Fitting an antibody Fv to a DUF6894 domain

The chemical problem at this site was one of contrast. The target, a DUF6894 domain-containing protein from an unclassified Bosea, offered loops rich in glycine, alanine and valine, with little side chain to grip, surrounded by charges of both signs. A binder had to fit that low relief while finding partners for the polar groups it covered. All structures and outcomes here came from computation, and none was measured.

Target sequence: MPHYFFMTRAGAAVSDGIDPVELPDDGTALAEAIRSLGEMAKDELPLGVREISVTVRTAQGKTIYDARLAISVTSRSD

Starting Fv: VH: EVQLVESGGGLVKPGGSLRLSCAASGYSISSDYMHWVRQAPGKGLEWIGYIRPSKGKTHYNEKFKTRFTISVDKAKNSAYLQMNSLRAEDTAVYYCTRQGDGETGFGYWGQGTLVTVSS VL: DIQMTQSPSSLSASVGDRVTITCRASEDINNYLAWYQQKPGKVPKLLIYDASTLQTGVPSRFSGTGSGTDYTLTISSLQPEDVATYFCQQGYFSPDTFGQGTKLEIK

A model of the two together, with the target as the first chain:
């Protein structure tokens, strides 16, 4: 099975994604990246982080997906 | 207001150890990541690593991974950098930093604490 | 590690001049690029993040442009208080890496 590398970002904090993940194809890797974003959102977004992302790279070092999730918060105080 | 204050720097001999502290105020350190960055005299900046205090998860620049450990004491609202096996090239001002709200860069910096490694 | 190469290493300019500083990454960093200002004896100050987003409280004469591997910081009209060393930083790949700095002086 192909190997994929997942780098995660929460605001200014980025992981190196050096541990390979064996997945059957690119579509499965994308689905896993999106699932990871959902899991991160519950933990990261309430804590002042406003953007999270997952970058998927192939074993050849090619970035094939950048999946991002961002929120904006507007205060309605005067 | 958010403030970060480093302490614990000083003169240490090669091979020695030192623990730096980063006291946070104006927010809970459990609400964001805490990074350590250093700057050798007259040189550029070098990222050391971070801790996610709510989970205790750390991530390091591979250059420091075997000698430096980042930790947190939530009760004291403080982060720490334990430095072991110090070398002359570790002489630098050490900063703790964090992002601001919505930023992807380092918006908050402490004043830094100087570590000098010399015989 | 991603190498960040700044150009020029230093420059002198007159008050009112348009100043540009460039930063080249060794790989595509997808606009995860920040610019910092460090005045002598002071801590770094974030100017720009995400390549072009101006940090709150930073004067509008500062702007950032670029994409991929090539990024530019521009000061539209240099002021005396802009004397500093400027650093770029990428945050797309771990570890975060910084350019070597560009020292800006007034003629």
């Amino acid at each position: 099975m192909p190997h994929y590398f997942f780098m995660t970002r929460a605001g200014a904090a980025v992981s190196d994604g050096i541990d390979p993940v064996e997945l059957p194809d690119d579509g499965t890797a994308l689905a896993e990246a999106i699932r990871s974003l959902g899991e991160m959102a519950k933990d990261e977004l309430p804590l002042g982080v406003r953007e999270i992302s997952v970058t998927v790279r192939t074993a050849q070092g090619k970035t094939i997906y950048d999946a991002r999730l961002a929120i904006s918060v507007t205060s309605r105080s005067d | 207001e958010v403030q970060l204050v480093e302490s614990g720097g000083g003169l240490v001999k090669p091979g020695g150890s030192l623990r730096l502290s980063c006291a946070a105020s104006g927010y809970s350190i459990s609400s964001d990541y805490m990074h350590w960055v250093r700057q050798a005299p007259g040189k550029g900046l070098e990222w050391i690593g971070y801790i996610r205090p709510s989970k205790g998860k750390t991530h390091y620049n591979e250059k420091f991974k075997t000698r430096f450990t980042i930790s947190v004491d939530k009760a004291k609202n403080s982060a720490y950098l334990q430095m072991n096996s110090l070398r002359a090239e570790d002489t630098a001002v050490y900063y703790c930093t964090r992002q601001g709200d919505g930023e992807t860069g380092f918006g908050y910096w402490g004043q830094g604490t100087l570590v000098t490694v010399s015989s | 590690d991603i190498q960040m190469t700044q150009s020029p290493s230093s420059l002198s300019a007159s008050v009112g001049d348009r100043v540009t500083i460039t930063c080249r990454a060794s790989e595509d960093i997808n606009n995860y690029l920040a610019w910092y200002q460090q005045k002598p004896g002071k801590v770094p100050k974030l100017l720009i993040y995400d390549a072009s987003t101006l940090q709150t409280g930073v004067p509008s004469r500062f702007s950032g442009t670029g994409s991929g591997t090539d990024y530019t910081l521009t000061i539209s009209s240099l002021q005396p208080e802009d004397v500093a060393t400027y650093f770029c930083q990428q945050g797309y790949f771990s570890p975060d890496t910084f350019g070597q700095g560009t020292k800006l002086e007034i003629k």

Binder residues are marked HC (heavy chain) or LC (light chain) and numbered sequentially along each chain; unmarked residues belong to the target. At the outset, the heavy chain lay over the loop from Ala10 to Asp16 and reached the helical Asp43 and Glu44, while the light chain faced strands bearing Met7, Arg9, Arg57, Asp66 and Arg68. Each step was made on, and compared with, the best design so far, called the reference.

Step 1. We began with HC Arg52Gln, Gln99Ala, Asp101Val and Thr104Pro together. HC Arg52 had formed a salt bridge with Glu44 and bonded to the Asp43 backbone. HC Gln99 had bonded to the Ala12 backbone and, like HC Thr104, rested against Gly11, while HC Asp101 grazed Gly48 and Arg50. With these replacements, the target was predicted to find the binder a far looser partner. No reliable complex emerged. Losing two polar anchors was a plausible cause, but no single replacement could be blamed.

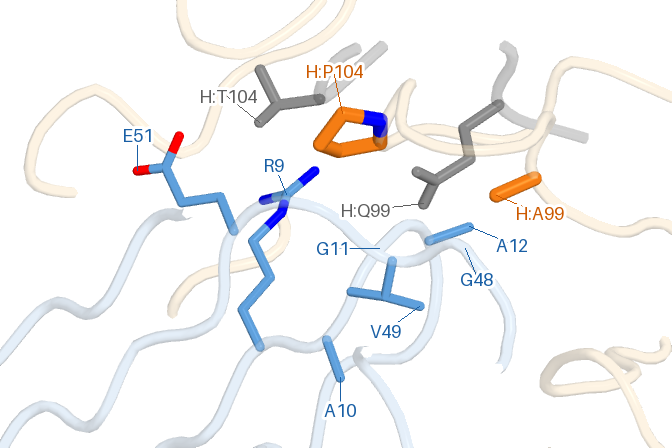
HC Gln99Ala and Thr104Pro near target Gly11, Ala12 and Val49, with old side chains gray, new ones orange and target residues blue. Dashes in these pictures mark polar contacts in a single prediction; some don't hold up in repeat predictions, and the text doesn't count them.

Step 2. Next came LC Gly91Ile, in CDR-L3, where the glycine had only brushed Arg9 and Val14. Predicted affinity rose sharply, and this became the reference. The isoleucine packed against Ala12, and its backbone hydrogen-bonded to Arg9. A nonpolar side chain probably filled space that glycine had left beside the small alanine.

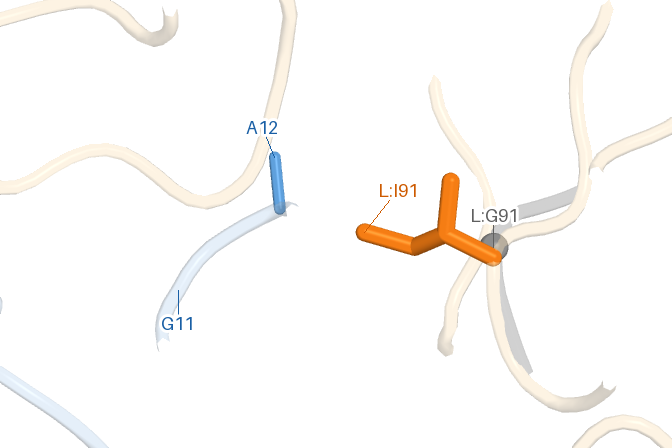
LC Gly91Ile beside target Gly11 and Ala12.

Step 3. HC Arg52Thr changed the CDR-H2 residue that paired with Glu44 and bonded to the Asp43 backbone. Carrying it, the binder was expected to bind worse than the reference. Threonine made no lasting contact, presumably lacking the reach and charge for this acidic patch. New hydrogen bonds elsewhere, to Gly48 and Glu51, did not compensate.

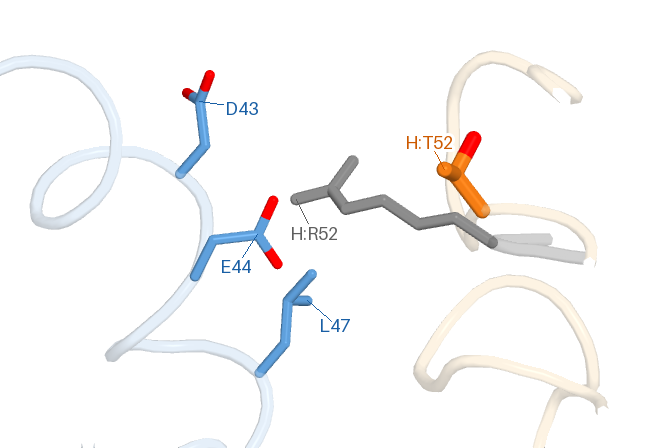
HC Arg52Thr with target Asp43, Glu44 and Leu47.

Step 4. HC Glu103Gln removed a charge from a CDR-H3 residue that had no stable contact with the target. The variant was modelled as about equally able to bind, and the reference stood. Glutamine only skimmed Gly11 and Ala12, so there was apparently little to gain or lose.

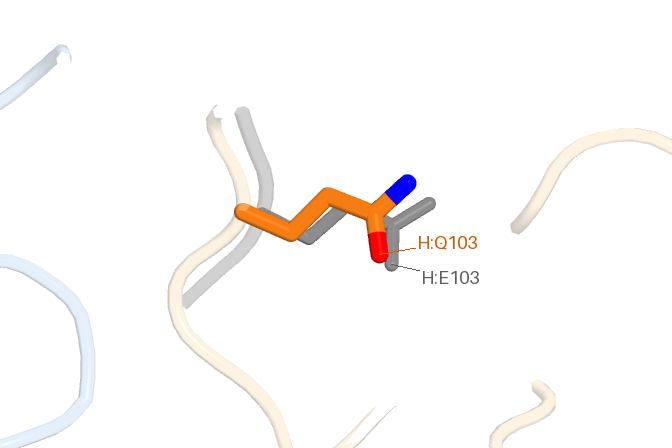
HC Glu103Gln, with no target residue close enough to be drawn.

Step 5. HC Thr104Gly took away the neighboring side chain, which had packed against Gly11. The prediction was affinity-enhancing, and the glycine was carried forward. It held no steady contact itself, but HC Glu103 now lay against Gly11 and hydrogen-bonded to the backbones of Ala12 and Arg50. Less bulk, or more backbone freedom, probably let the loop settle onto the target.

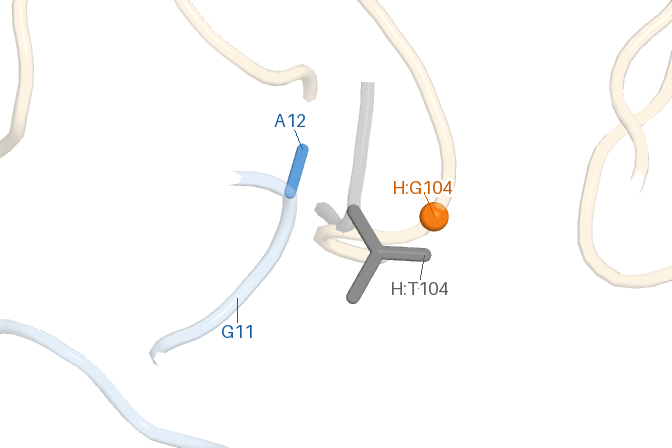
HC Thr104Gly near target Gly11 and Ala12.

Step 6. This step combined HC Arg52Gln, Gln99Ala and Gly107Ala with LC Phe93Tyr. HC Arg52 had engaged Glu44 and the Leu47 backbone, HC Gln99 the Ala12 backbone, and LC Phe93 the side chains of Met7 and Arg57; HC Gly107 had no regular partner. The target was predicted to hold this variant far more loosely, and no dependable pose was found. The two replacements shared with step 1 were natural suspects, although neither was tested alone.

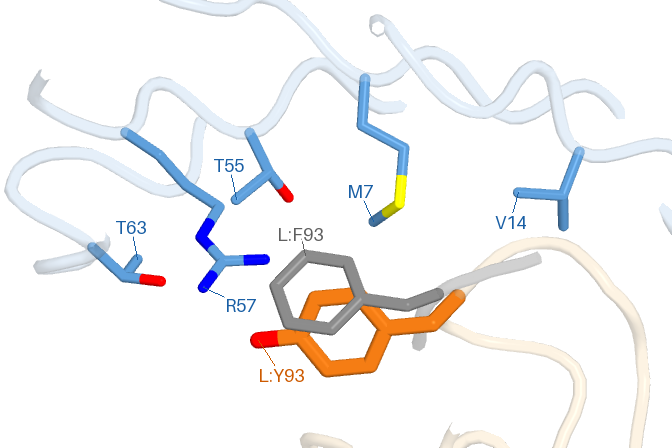
LC Phe93Tyr among target Met7, Thr55 and Arg57.

Step 7. HC Ser30Tyr, Ser31Asp and Asp32Phe, in CDR-H1, came with HC Glu103Gln. The first three positions had made only glancing contact along Leu47 to Val49, while HC Glu103 lay against Gly11, Val49 and Arg50 and bonded to the backbones of Ala12, Arg50 and Glu51. Computed affinity rose, and all four entered the reference. HC Tyr30 packed on Leu47, HC Phe32 covered Gly48, and HC Asp31 bonded backbone to backbone with Gly48. HC Gln103 kept its hold on Ala12 and Arg50. Aromatic cover for a nonpolar loop was a reasonable explanation, though the credit belonged to the group.

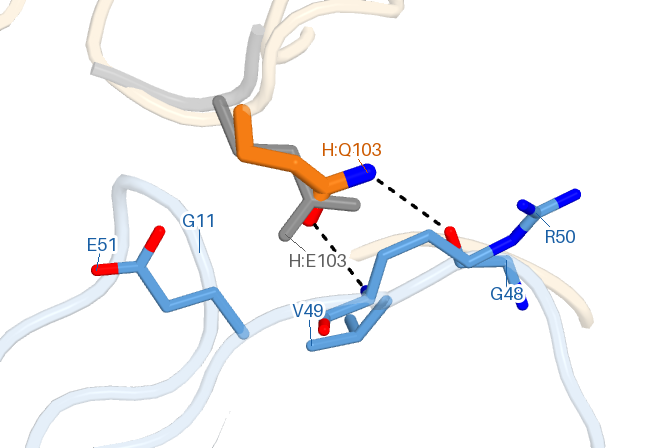
HC Glu103Gln with target Gly11, Val49, Arg50 and Glu51.

Step 8. LC Ser94Tyr replaced a small CDR-L3 residue nestled against Val14 and Asp16. Carrying it, the binder was predicted to bind far worse than the reference. The complex could not be placed with confidence, and the likeliest reading was that the ring did not fit.

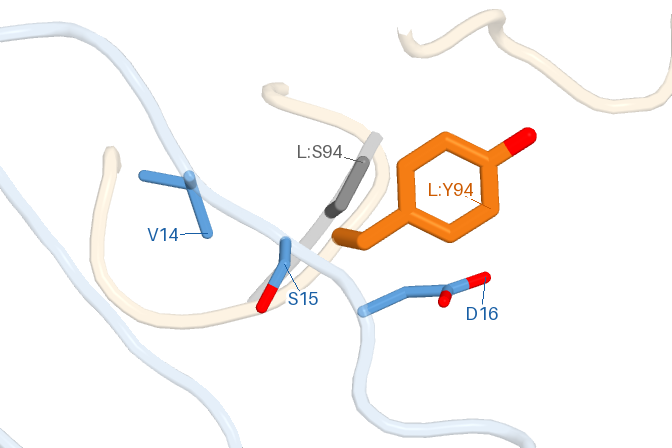
LC Ser94Tyr beside target Val14, Ser15 and Asp16.

Step 9. LC Ile91Trp enlarged the residue that packed on Ala12 and bonded through its backbone to Arg9. The variant was expected to be about as able to bind, so isoleucine stayed. Tryptophan lost the hydrogen bond but packed against both Arg9 and Ala12. The position seemed to reward nonpolar filling without demanding one shape.

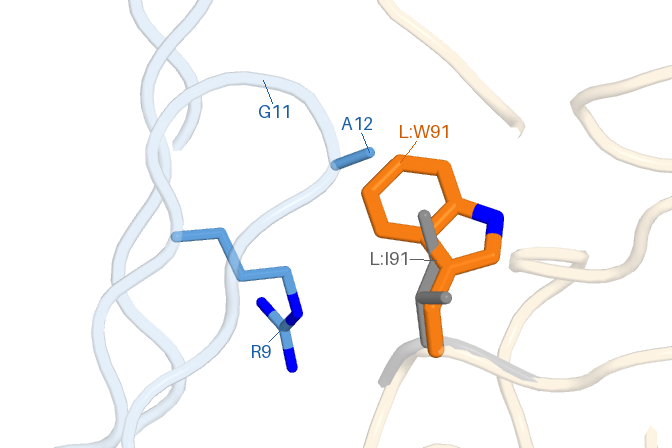
LC Ile91Trp with target Arg9, Gly11 and Ala12.

Step 10. HC Tyr33Val altered a CDR-H1 residue that touched Ala10, Ala13, Glu44 and Val49 and hydrogen-bonded to Glu44. It was computed to be strongly affinity-reducing. Valine reached only Ala13, and the CDR-H1 contacts with Leu47 and Gly48 made by HC Tyr30 and HC Asp31 disappeared. The tyrosine had apparently tied two target loops and a helix together, which a short side chain could not do.

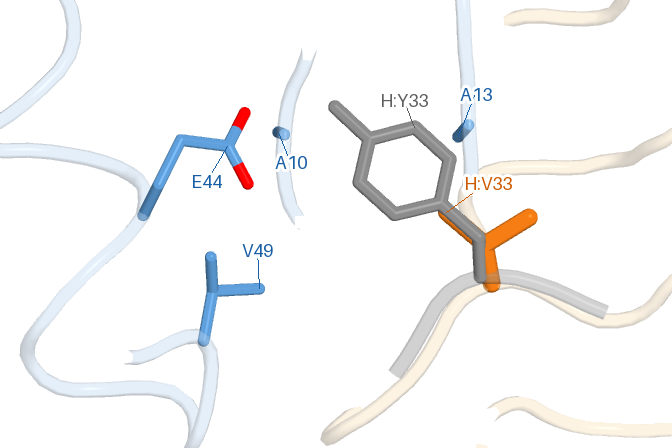
HC Tyr33Val among target Ala10, Ala13, Glu44 and Val49.

Step 11. LC Tyr92Trp changed a CDR-L3 ring that lay on Thr55 and Asp66, hydrogen-bonding to Asp66 and, through its backbone, to Arg9. The target was predicted to find this a looser partner. Tryptophan kept the backbone bond and packed on Thr55 and Thr63, but let go of Asp66. Although LC Tyr32 picked up that residue, the original pairing of hydroxyl and carboxylate probably fitted better.

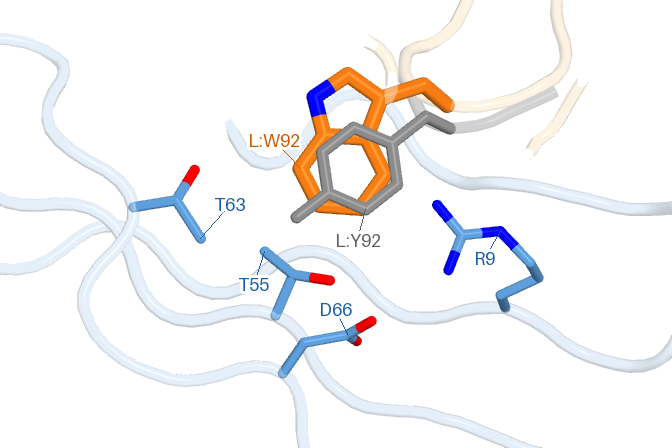
LC Tyr92Trp with target Arg9, Thr55, Thr63 and Asp66.

Step 12. LC Tyr92Asp put a charge in place of the same ring over Thr55 and Asp66. Modelled affinity fell. Aspartate kept the backbone bond and formed salt bridges with Arg9 and Arg57, yet gave up the packing and the bond to Asp66. Surface salt bridges must pay for the water they displace, and these seemingly returned less than tyrosine had.

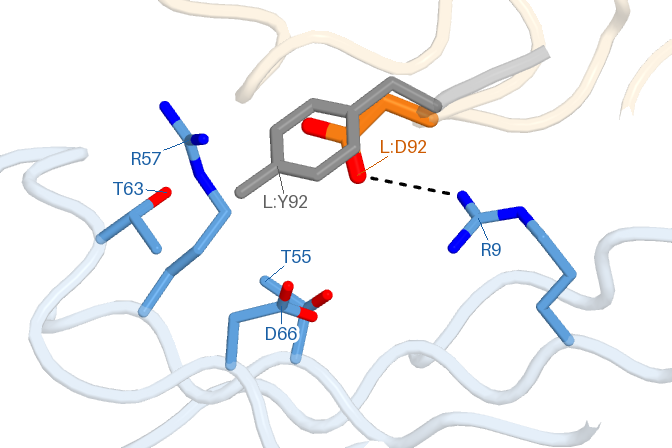
LC Tyr92Asp with target Arg9, Thr55, Arg57 and Asp66.

Step 13. LC Tyr32Asp, in CDR-L1, replaced a residue that both packed against Arg9 and hydrogen-bonded to it. Carrying it, the binder was expected to bind less well than the reference. Aspartate paired with Arg9 and Arg68, while LC Tyr92 lost touch with Thr55. An aromatic face against arginine appeared to be worth more here than an opposite charge.

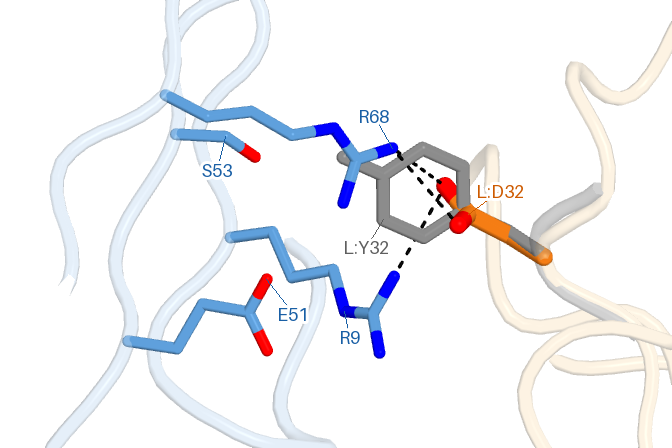
LC Tyr32Asp with target Arg9, Glu51 and Arg68.

Step 14. HC Gln103Glu restored the charge to a residue that rested on Arg50 and bonded to the backbones of Ala12 and Arg50. Predicted ability to bind was about unchanged, and glutamine stayed. Glutamate kept both bonds and added packing on Gly11, Val49 and Glu51. Since either residue served, the gain in step 7 probably came from the CDR-H1 trio.

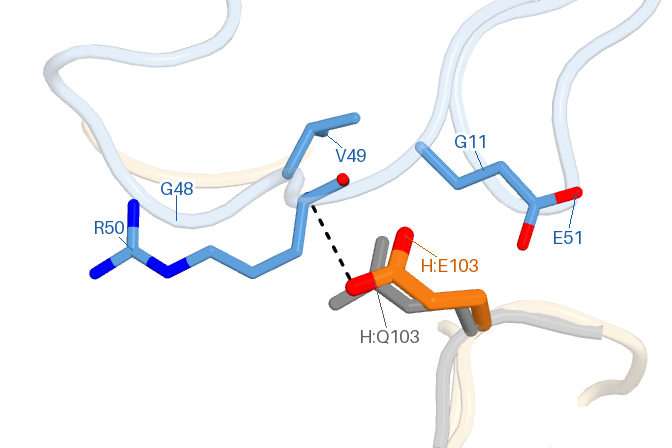
HC Gln103Glu with target Gly11, Val49, Arg50 and Glu51.

Step 15. HC Tyr50Phe removed the hydroxyl from a CDR-H2 ring that covered Ala13 and Val14 and bonded to the Val14 backbone. The prediction was roughly affinity-neutral, and tyrosine was retained. Phenylalanine preserved the packing, and HC His59 gained a hydrogen bond to Asp16. The ring seemed to matter more than its hydroxyl.

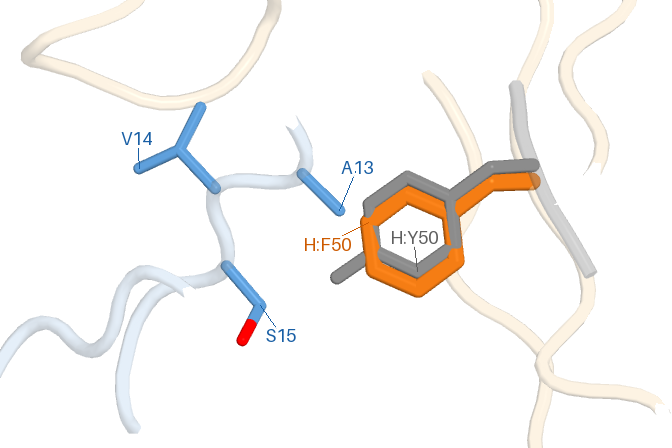
HC Tyr50Phe over target Ala13, Val14 and Ser15.

Step 16. HC Phe32Trp and Gly104Asn were combined with LC Asn30Leu and Phe93Ser. HC Phe32 had covered Gly48, HC Gly104 had grazed Ala12, LC Asn30 had bonded to Asp66, and LC Phe93 had packed on Met7 and Arg57. The target was predicted to find this a far looser partner. The tryptophan still covered Gly48 and the asparagine met Gly11. The leucine lay against Asp66 without bonding to it, though its backbone bonded to Arg68, and the serine made only faint contacts. CDR-H1 also lost Leu47 and Val49. Lost aromatic packing, renewed bulk in CDR-H3 or the missing Asp66 bond could each have contributed.

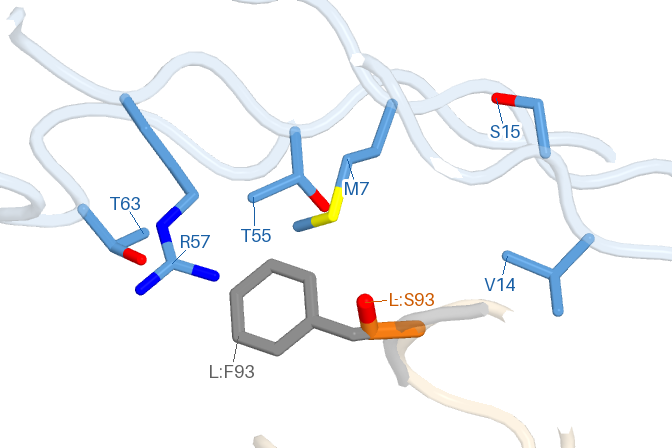
LC Phe93Ser near target Met7, Val14 and Arg57.

Step 17. HC Phe32Arg exchanged the ring over Gly48 for a long, charged side chain. Affinity was predicted to fall. Arginine bonded to the Leu47 backbone, but the neighboring CDR-H1 residues lost their contacts with Leu47, Gly48 and Val49. A flat ring probably seated this loop better than a flexible cation.

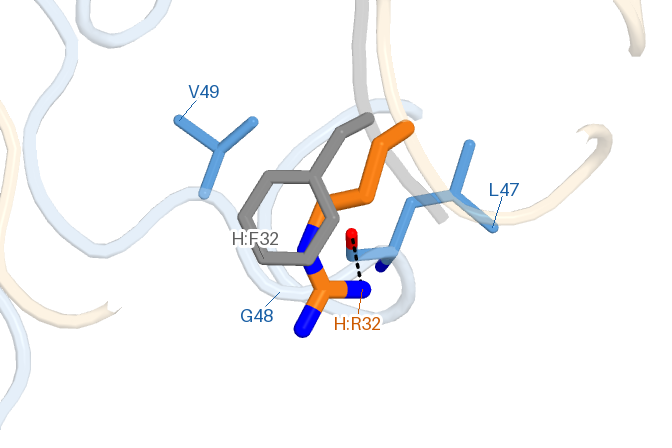
HC Phe32Arg beside target Leu47, Gly48 and Val49.

The best design overall was therefore the reference from step 7, carrying LC Gly91Ile with HC Ser30Tyr, Ser31Asp, Asp32Phe, Glu103Gln and Thr104Gly. It was predicted to bind far better than the start, through a confidently modelled interface.

Final Fv: VH: EVQLVESGGGLVKPGGSLRLSCAASGYSIYDFYMHWVRQAPGKGLEWIGYIRPSKGKTHYNEKFKTRFTISVDKAKNSAYLQMNSLRAEDTAVYYCTRQGDGQGGFGYWGQGTLVTVSS VL: DIQMTQSPSSLSASVGDRVTITCRASEDINNYLAWYQQKPGKVPKLLIYDASTLQTGVPSRFSGTGSGTDYTLTISSLQPEDVATYFCQQIYFSPDTFGQGTKLEIK

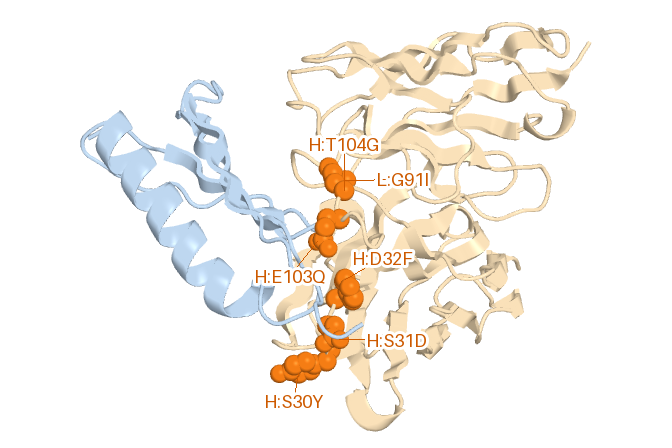
The whole final complex, with the target pale blue, the binder pale orange and side chains that differ from the start as orange spheres.

What, then, did this target want? The predictions favored close cover of its loops: tyrosine at HC 33 spanning Ala10, Ala13, Glu44 and Val49, a large nonpolar residue at LC 91 against Ala12, and a ring at HC 50 over Ala13 and Val14. At Leu47 and Gly48 they favored tyrosine, aspartate and phenylalanine at HC 30 to 32, as a group. Glycine at HC 104 seemed to let either glutamine or glutamate at HC 103 reach the target's backbone.

Among the charges, they favored arginine at HC 52 for Glu44, and tyrosines at LC 32 and LC 92 for Arg9 and Asp66. HC Gln99, LC Asn30 and LC Phe93 looked worth keeping, though they were only changed alongside other residues. The predictions argued against a bulky ring at LC 94, against shortening HC 33 or HC 52, and against trading a well-seated aromatic for a charge, even one that made new salt bridges.